# A Helical Minibinder on the Surface of OhrA

The binder studied here covers a largely nonpolar stretch of helical surface, bordered by strands and loops, on the organic hydroperoxide resistance protein OhrA from Bacillales. All structures and binding effects described are computed, not measured.

Target sequence: MSDILYTSTVTAVGGRERKVQSSDGVINLETVLPGSQREESEKATNPEQLFAAAYAACFDSALQIVASKEQVKFDSEVTANVGISEEDEGYRLAIHLQVKGNNIEKSQLEDFVQKANQIWPYSEEKRANMDFTIEVQ

Starting binder, with three helices and 83 residues: SNSSPSPEAQAIALRVMKMMAAAAALALAFLEKKRKNEDDDDDDDDDEEDDKFLKIQPAIMNQALDILMKNPDAMKFLKEMMQ

Predicted starting complex, target first:
Amino acid sequence: MSDILYTSTVTAVGGRERKVQSSDGVINLETVLPGSQREESEKATNPEQLFAAAYAACFDSALQIVASKEQVKFDSEVTANVGISEEDEGYRLAIHLQVKGNNIEKSQLEDFVQKANQIWPYSEEKRANMDFTIEVQ
Amino acid sequence: SNSSPSPEAQAIALRVMKMMAAAAALALAFLEKKRKNEDDDDDDDDDEEDDKFLKIQPAIMNQALDILMKNPDAMKFLKEMMQ
Repeated sequence: MSDILYTSTVTAVGGRERKVQSSDGVINLETVLPGSQREESEKATNPEQLFAAAYAACFDSALQIVASKEQVKFDSEVTANVGISEEDEGYRLAIHLQVKGNNIEKSQLEDFVQKANQIWPYSEEKRANMDFTIEVQ
Repeated sequence: SNSSPSPEAQAIALRVMKMMAAAAALALAFLEKKRKNEDDDDDDDDDEEDDKFLKIQPAIMNQALDILMKNPDAMKFLKEMMQ
């Protein structure tokens, strides 16, 4: 019952067998080959999409858990935008979350967002080396 | 040439992608389980399962970030995959 870690198998053979697969089959995607900018890349996932999916789903789940513990039900929507930028001294990961709620007062949603954000215990040094922002709509 | 990602950098980047995919899969499974239990008028206040999720999900994602931040060549490879 408490299978707390999923494993994903990624095989890179000849470029055609690059896949990201979860053990329960929920994720079963091809990944974009490096340097490919063709229409086939529109049918496959890339690191930005995988990071965005993880952050959006995980943060949405955390929001709903926070709300549930306070016995509040509301409709949430979390959109994640993820990118990697090249800077003078290397690379920087940028993550921007947009949080929207229906049937909830904005001040209460902001409170839930703050509590959900505290579940991700990033060090201040780690936060200084990536851009992580949350916008409540 | 020398700017090509090494096999080691590619392996690290793919490992990070696998970890993020695992985190996404876990979150999606968690959300689907909660939706099904709502129809059963389930008492979804299983605080232990909620607390376990809140502990494990950030740990997976933080570990993936730690690996990536320690490996700039892997970060470069991931950026090239986004293009």

Mutations always refer to the binder. Each mutant is made from, and compared with, the current lead, initially the starting design.

## The central helical surface and its borders

In Ala21Ser + Lys76Val, the original helix 1 alanine grazes target Val20, Ile27 and Leu50, while the helix 3 lysine rests on target Tyr91. The mutant is a much poorer predicted binder, with no reliable docking. A hydroxyl may be unwelcome among these nonpolar neighbors, though valine could also be responsible.

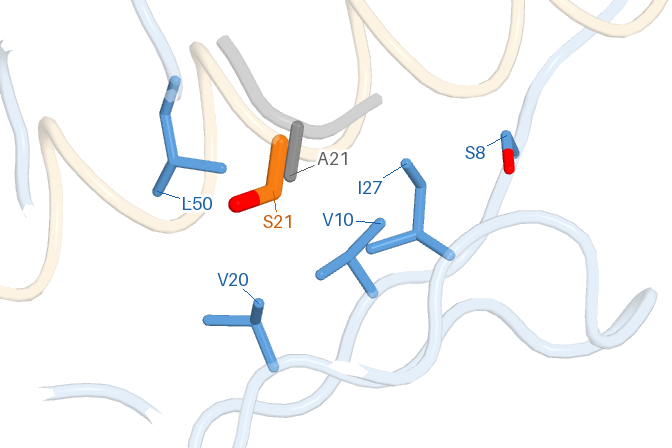
Ala21Ser near target Val20, Ile27 and Leu50, with the old side chain gray, the new one orange and target residues blue. Dashes in these pictures mark polar contacts in a single prediction; a bond that most other predictions lack is treated as absent in the text.

Ala21Glu + Asn62Lys changes the same alanine and a helix 2 asparagine lying against target Tyr122. The result is a far poorer predicted binder whose placement is uncertain. Burying a charge at position 21 is one plausible cost.

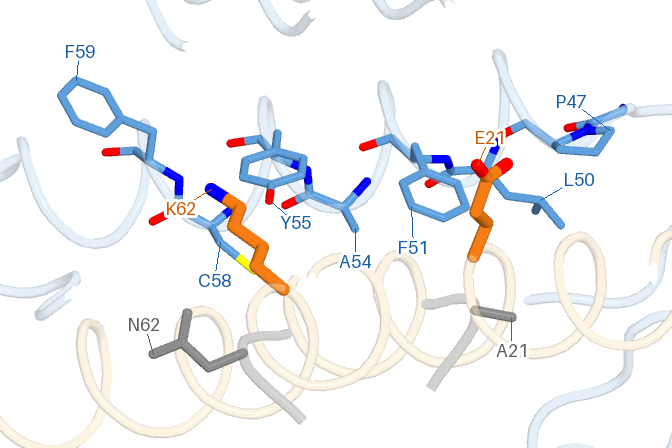
Ala21Glu + Asn62Lys, laid onto the earlier design's pose, with target Leu50, Phe51, Tyr55 and Cys58.

Ala24Val + Leu26Glu + Lys76Asn alters residues that respectively contact target Ala53 and Ala54, brush target Ile4, and meet target Tyr91. This mutant is a poorer predicted binder. Valine additionally reaches target Ile27, glutamate meets target Tyr6, and asparagine hydrogen-bonds to Tyr91. Contacts of binder Met20, Lys79 and Met82 are lost, however, perhaps because the bulkier valine shifts the fit.

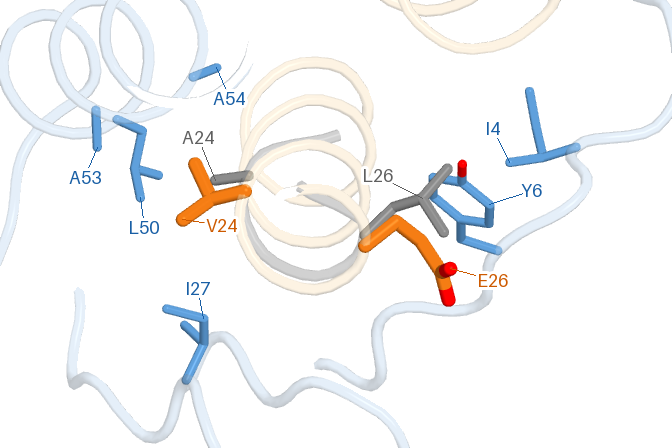
Ala24Val + Leu26Glu with target Tyr6, Ile27, Ala53 and Ala54.

Ala27Ser + Asp51Ile + Pro72Gly replaces an alanine against target Ala57 and Cys58, an aspartate salt-bridged to target Lys69, and a proline just reaching target Tyr91. A much poorer predicted binder results, without a dependable pose. Added polarity, the lost charge pair and a looser backbone could each contribute.

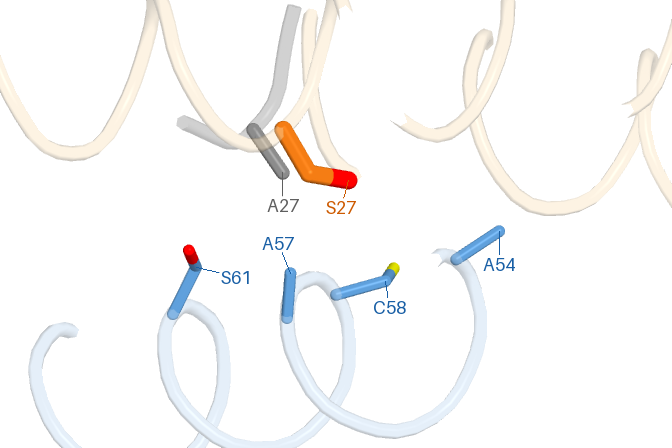
Ala27Ser with target Ala54, Ala57, Cys58 and Ser61.

In Leu14Ile + Leu54Trp + Phe77Ile, the original Leu14 skims target Ala12, Leu54 nestles against target Ala62, Ile65 and Ile119, and Phe77 covers target Pro34. This is a far poorer predicted binder, and its position is unresolved. Tryptophan may be too large for the leucine's site.

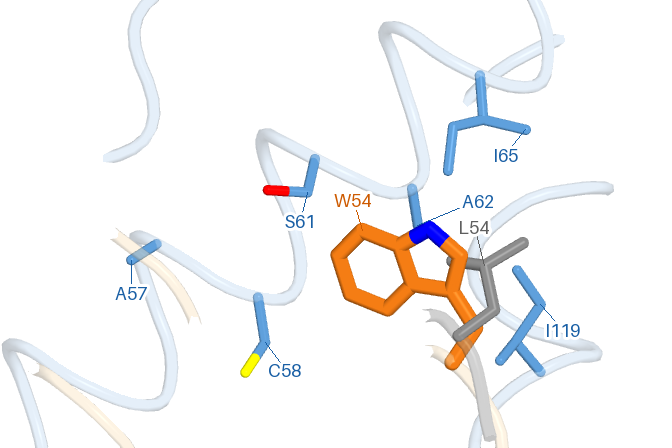
Leu54Trp with target Ala62, Ile65 and Ile119.

Met17Asn + Glu49Asp + Leu78Lys changes a methionine on target Thr31, Pro47 and Leu50, a glutamate barely reaching target Met1, and a leucine on target Pro47 and Phe51. The mutant is a much poorer predicted binder and finds no convincing pose. Polar groups at positions 17 and 78 probably suit the greasy patch around Pro47 badly.

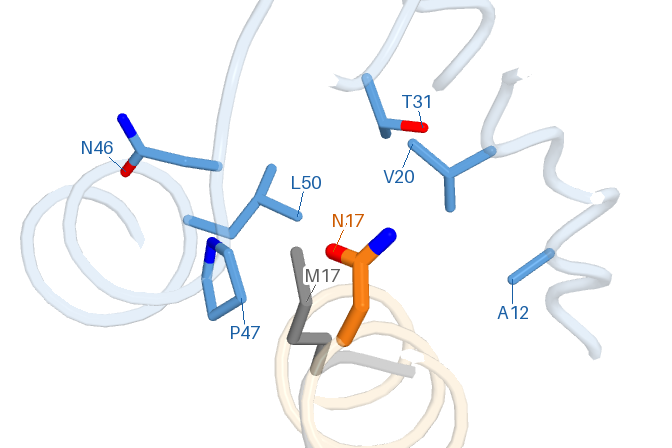
Met17Asn with target Thr31, Pro47 and Leu50.

Met61Val + Lys76Arg substitutes a helix 2 methionine spanning target Ala54, Tyr55, Cys58 and Trp120, together with the lysine on target Tyr91. It gives a far poorer predicted binder that cannot be placed reliably. Short, branched valine probably cannot fill the methionine's space, although its effect is not isolated.

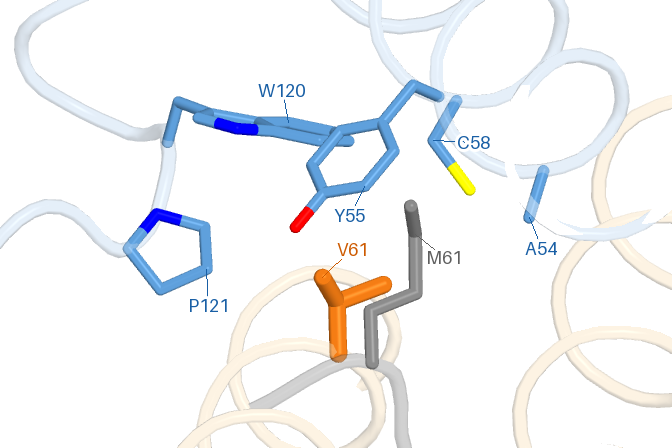
Met61Val with target Ala54, Tyr55, Cys58 and Trp120.

## The flanking strands and loops

Leu14Ala + Ala21Leu + Met81Phe changes the residues lightly touching target Ala12 and Val20, plus a methionine on target Pro34 and Pro47. This mutant is a much poorer predicted binder. Alanine makes no steady contact, leucine meets target Val10 and Leu50, and phenylalanine adds target Val32. Nearby binder Met17, Lys18 and Ala24 lose contacts, suggesting that leucine displaces helix 1.

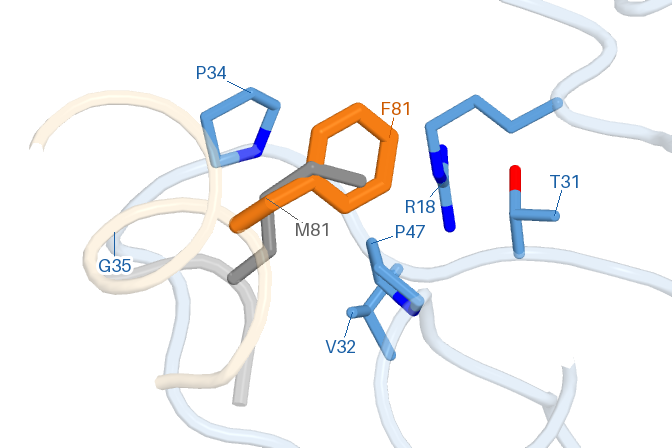
Met81Phe with target Val32, Pro34 and Pro47.

Lys18Glu + Lys52Asp reverses the charges of lysines resting on target Val10 and grazing target Ser2 and Ile4. The outcome is a poorer predicted binder. Glutamate hydrogen-bonds to the backbone of target Ala12, aspartate remains peripheral, and binder Phe30 leaves target Ser61. These contacts do not clearly explain the decline.

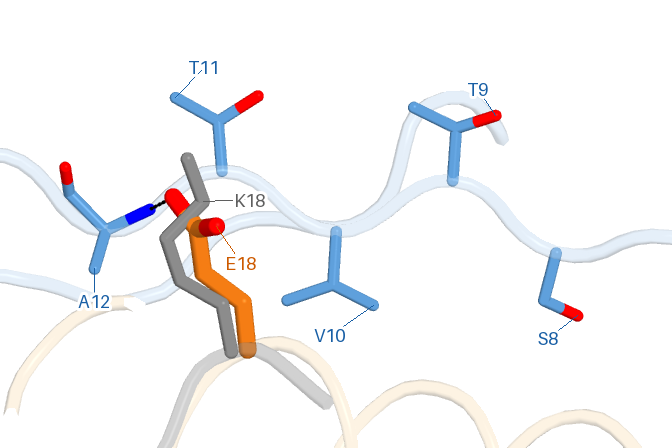
Lys18Glu with target Val10, Thr11 and Ala12.

Met69Phe + Leu78Met replaces a helix 2 methionine against target Lys126, Asn129 and Met130, and the helix 3 leucine on target Pro47 and Phe51. The mutant is a better predicted binder and becomes the current lead. Both positions keep their partners, while phenylalanine adds target Leu93 and methionine adds target Ile84. The broad ring and longer chain probably fill nonpolar space more completely.

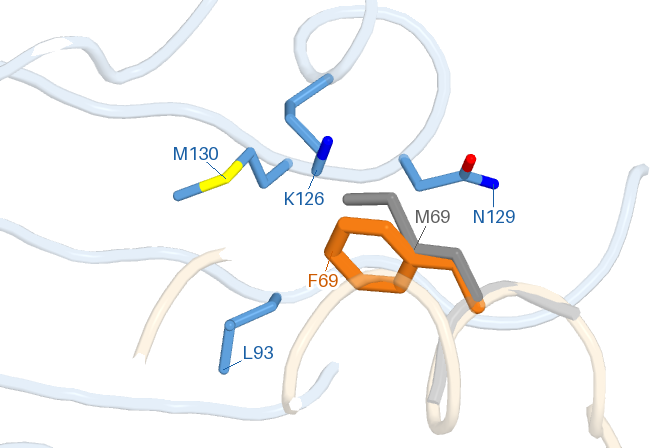
Met69Phe with target Leu93, Lys126, Asn129 and Met130.

In Leu14Tyr + Phe53Tyr, the leucine being replaced now lies against target Arg18, and the phenylalanine against target Cys58, Ser61 and Ile65. A far poorer predicted binder emerges, with no trustworthy pose. Either tyrosine could be responsible, for example by burying an unpaired hydroxyl.

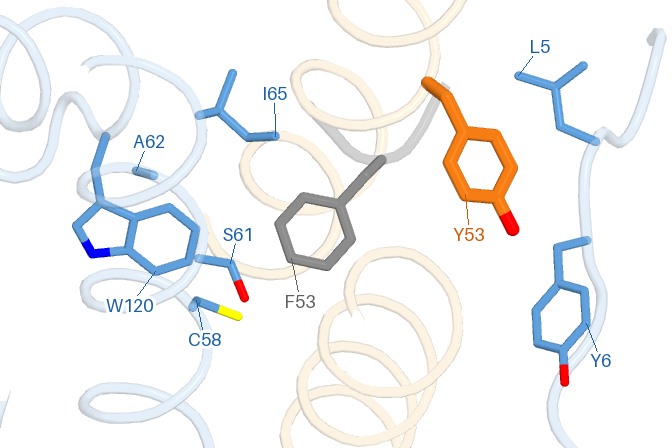
Phe53Tyr with target Cys58, Ser61 and Ile65.

Lys18Leu + Pro58Met + Phe69Met changes a lysine now hydrogen-bonded to the backbone of target Val10, a proline on target Trp120, and the ring contacting target Leu93. This is a much poorer predicted binder. Leucine reaches target Val20 but loses the hydrogen bond, Met58 adds target Pro121, and Met69 no longer reaches Leu93. The added packing apparently fails to offset the losses.

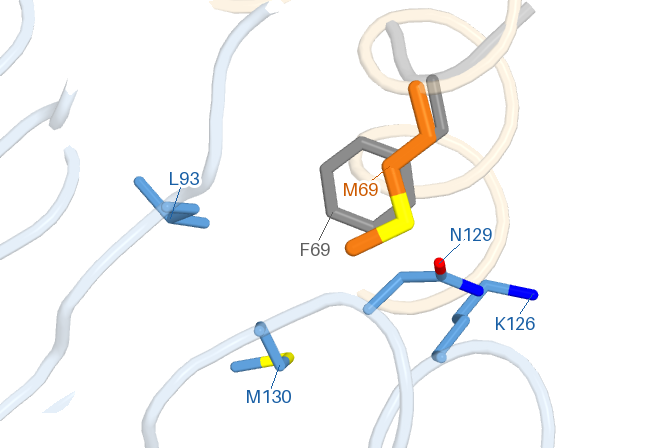
Phe69Met with target Leu93, Lys126, Asn129 and Met130.

Asn62Glu + Phe69Ala replaces that same ring and an asparagine now hydrogen-bonded to the backbone of target Pro121. The mutant is a poorer predicted binder. Glutamate lies against target Pro121 and Tyr122 without the bond, and alanine only brushes target Asn129. Both mutants lacking the ring are consistent with its usefulness, though neither tests it alone.

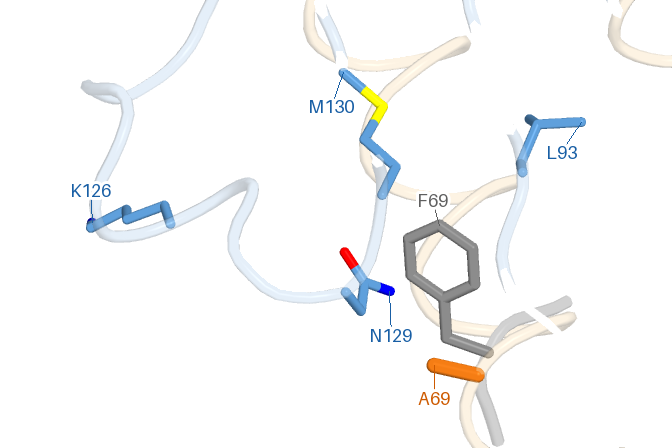
Phe69Ala with target Leu93, Lys126, Asn129 and Met130.

## The faces of helices 1 and 3

Ala24Pro + Ala25Met changes neighboring alanines, one on target Ala53 and Ala54, the other grazing target Ser8, Ser22 and Ile27. It yields a far poorer predicted binder. Proline retains its partners and methionine presses against Ser22 and Ile27, but binder Leu28 and Phe30 lose contacts. Proline lacks the amide hydrogen needed for helical bonding and may distort helix 1.

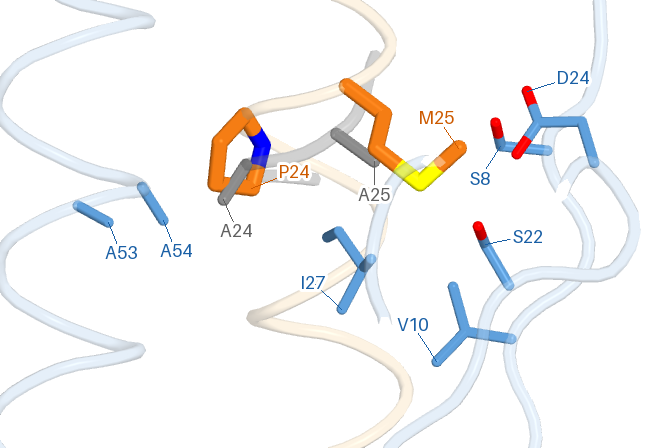
Ala24Pro + Ala25Met with target Ser22, Ile27, Ala53 and Ala54.

Leu14Tyr + Ala23Leu + Lys79Phe replaces the leucine on target Arg18, an alanine skimming target Ala54, and a lysine along target Ile84, Ser85 and Tyr91. The mutant is a better predicted binder and takes over as the current lead. Tyrosine hydrogen-bonds to target Thr31, leucine reaches target Cys58, and phenylalanine extends its coverage to target Glu86. Any of these could supply the gain. Since Tyr14 is tolerated here, Phe53Tyr becomes the likelier cause of the earlier double-tyrosine result.

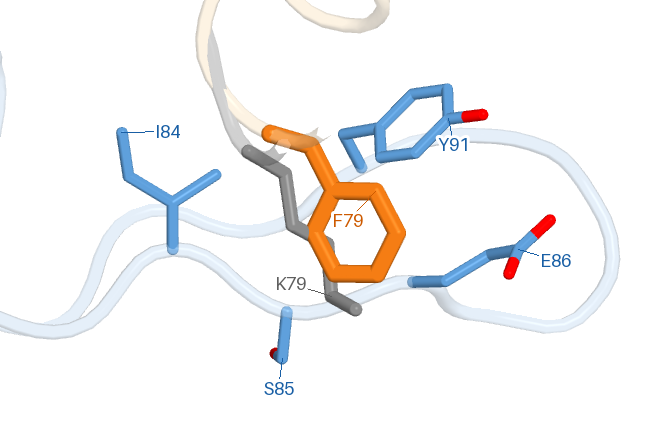
Lys79Phe with target Ile84, Ser85, Glu86 and Tyr91.

Lys18Leu + Leu31Met + Phe79Met changes the lysine on target Val10, a leucine against target Asp60, Ser61 and Gln64, and the newly introduced ring. This mutant is a much poorer predicted binder. Leu18 spreads across target Val10, Thr11, Ala12 and Val20, Met31 loses Asp60, and Met79 keeps the ring's partners. Binder Ala21 also leaves target Ile27. The contacts do little to explain so large a drop, but Lys18Leu has accompanied one before.

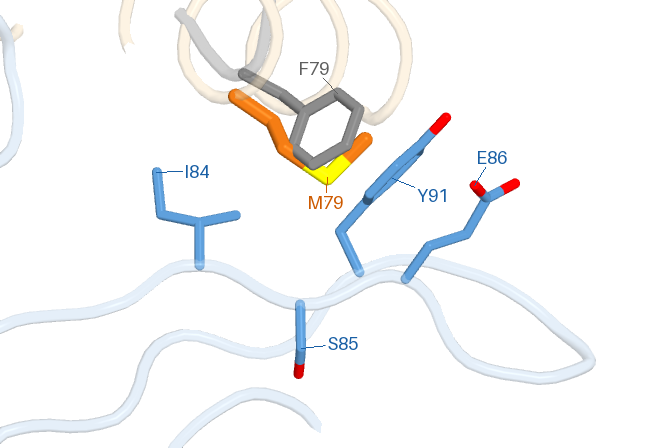
Phe79Met with target Ile84, Ser85, Glu86 and Tyr91.

## The assembled interface

The best design carries Leu14Tyr + Ala23Leu + Met69Phe + Leu78Met + Lys79Phe. It is a far better predicted binder than the starting design, with a confidently modelled interface.

Final sequence: SNSSPSPEAQAIAYRVMKMMAALAALALAFLEKKRKNEDDDDDDDDDEEDDKFLKIQPAIMNQALDILFKNPDAMKFMFEMMQ

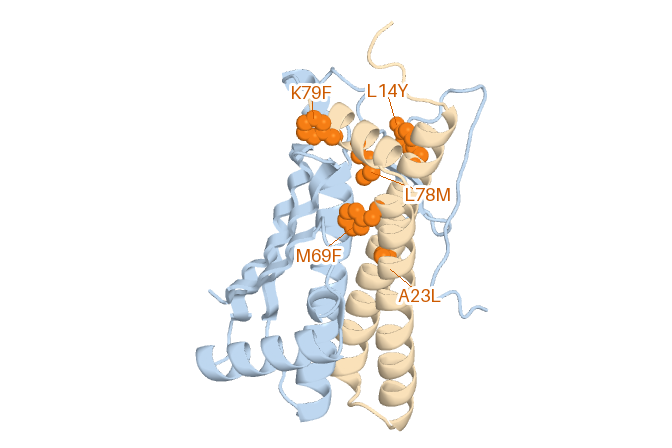
The final complex, with the target pale blue, the binder pale orange and side chains that differ from the start as orange spheres.

## What the OhrA surface favors

Because every mutant combines changes, preferences at single positions remain inferences. The predictions favor nonpolar coverage of the target's central helical surface: binder Met17 and Met78 around target Pro47, Leu23 against target Cys58, Met61 on target Ala54 and Tyr55, and Phe53 and Leu54 near target Ser61 and Ile65. They favor keeping alanine at binder positions 21, 24 and 27, where space appears limited.

Toward the edges, aromatic rings are favored: binder Phe69 by target Leu93 and Met130, Phe79 by target Ile84 and Tyr91, and Tyr14 hydrogen-bonded to target Thr31. Binder Lys18, Asn62, Lys76 and the Asp51 salt bridge to target Lys69 are best retained, since every mutant altering them is a poorer predicted binder.

The predictions argue against polar groups in the nonpolar center, proline within helix 1, and large size changes at positions 54 and 61. Extra contacts alone are a weak guide, as several mutants gain them while losing packing elsewhere.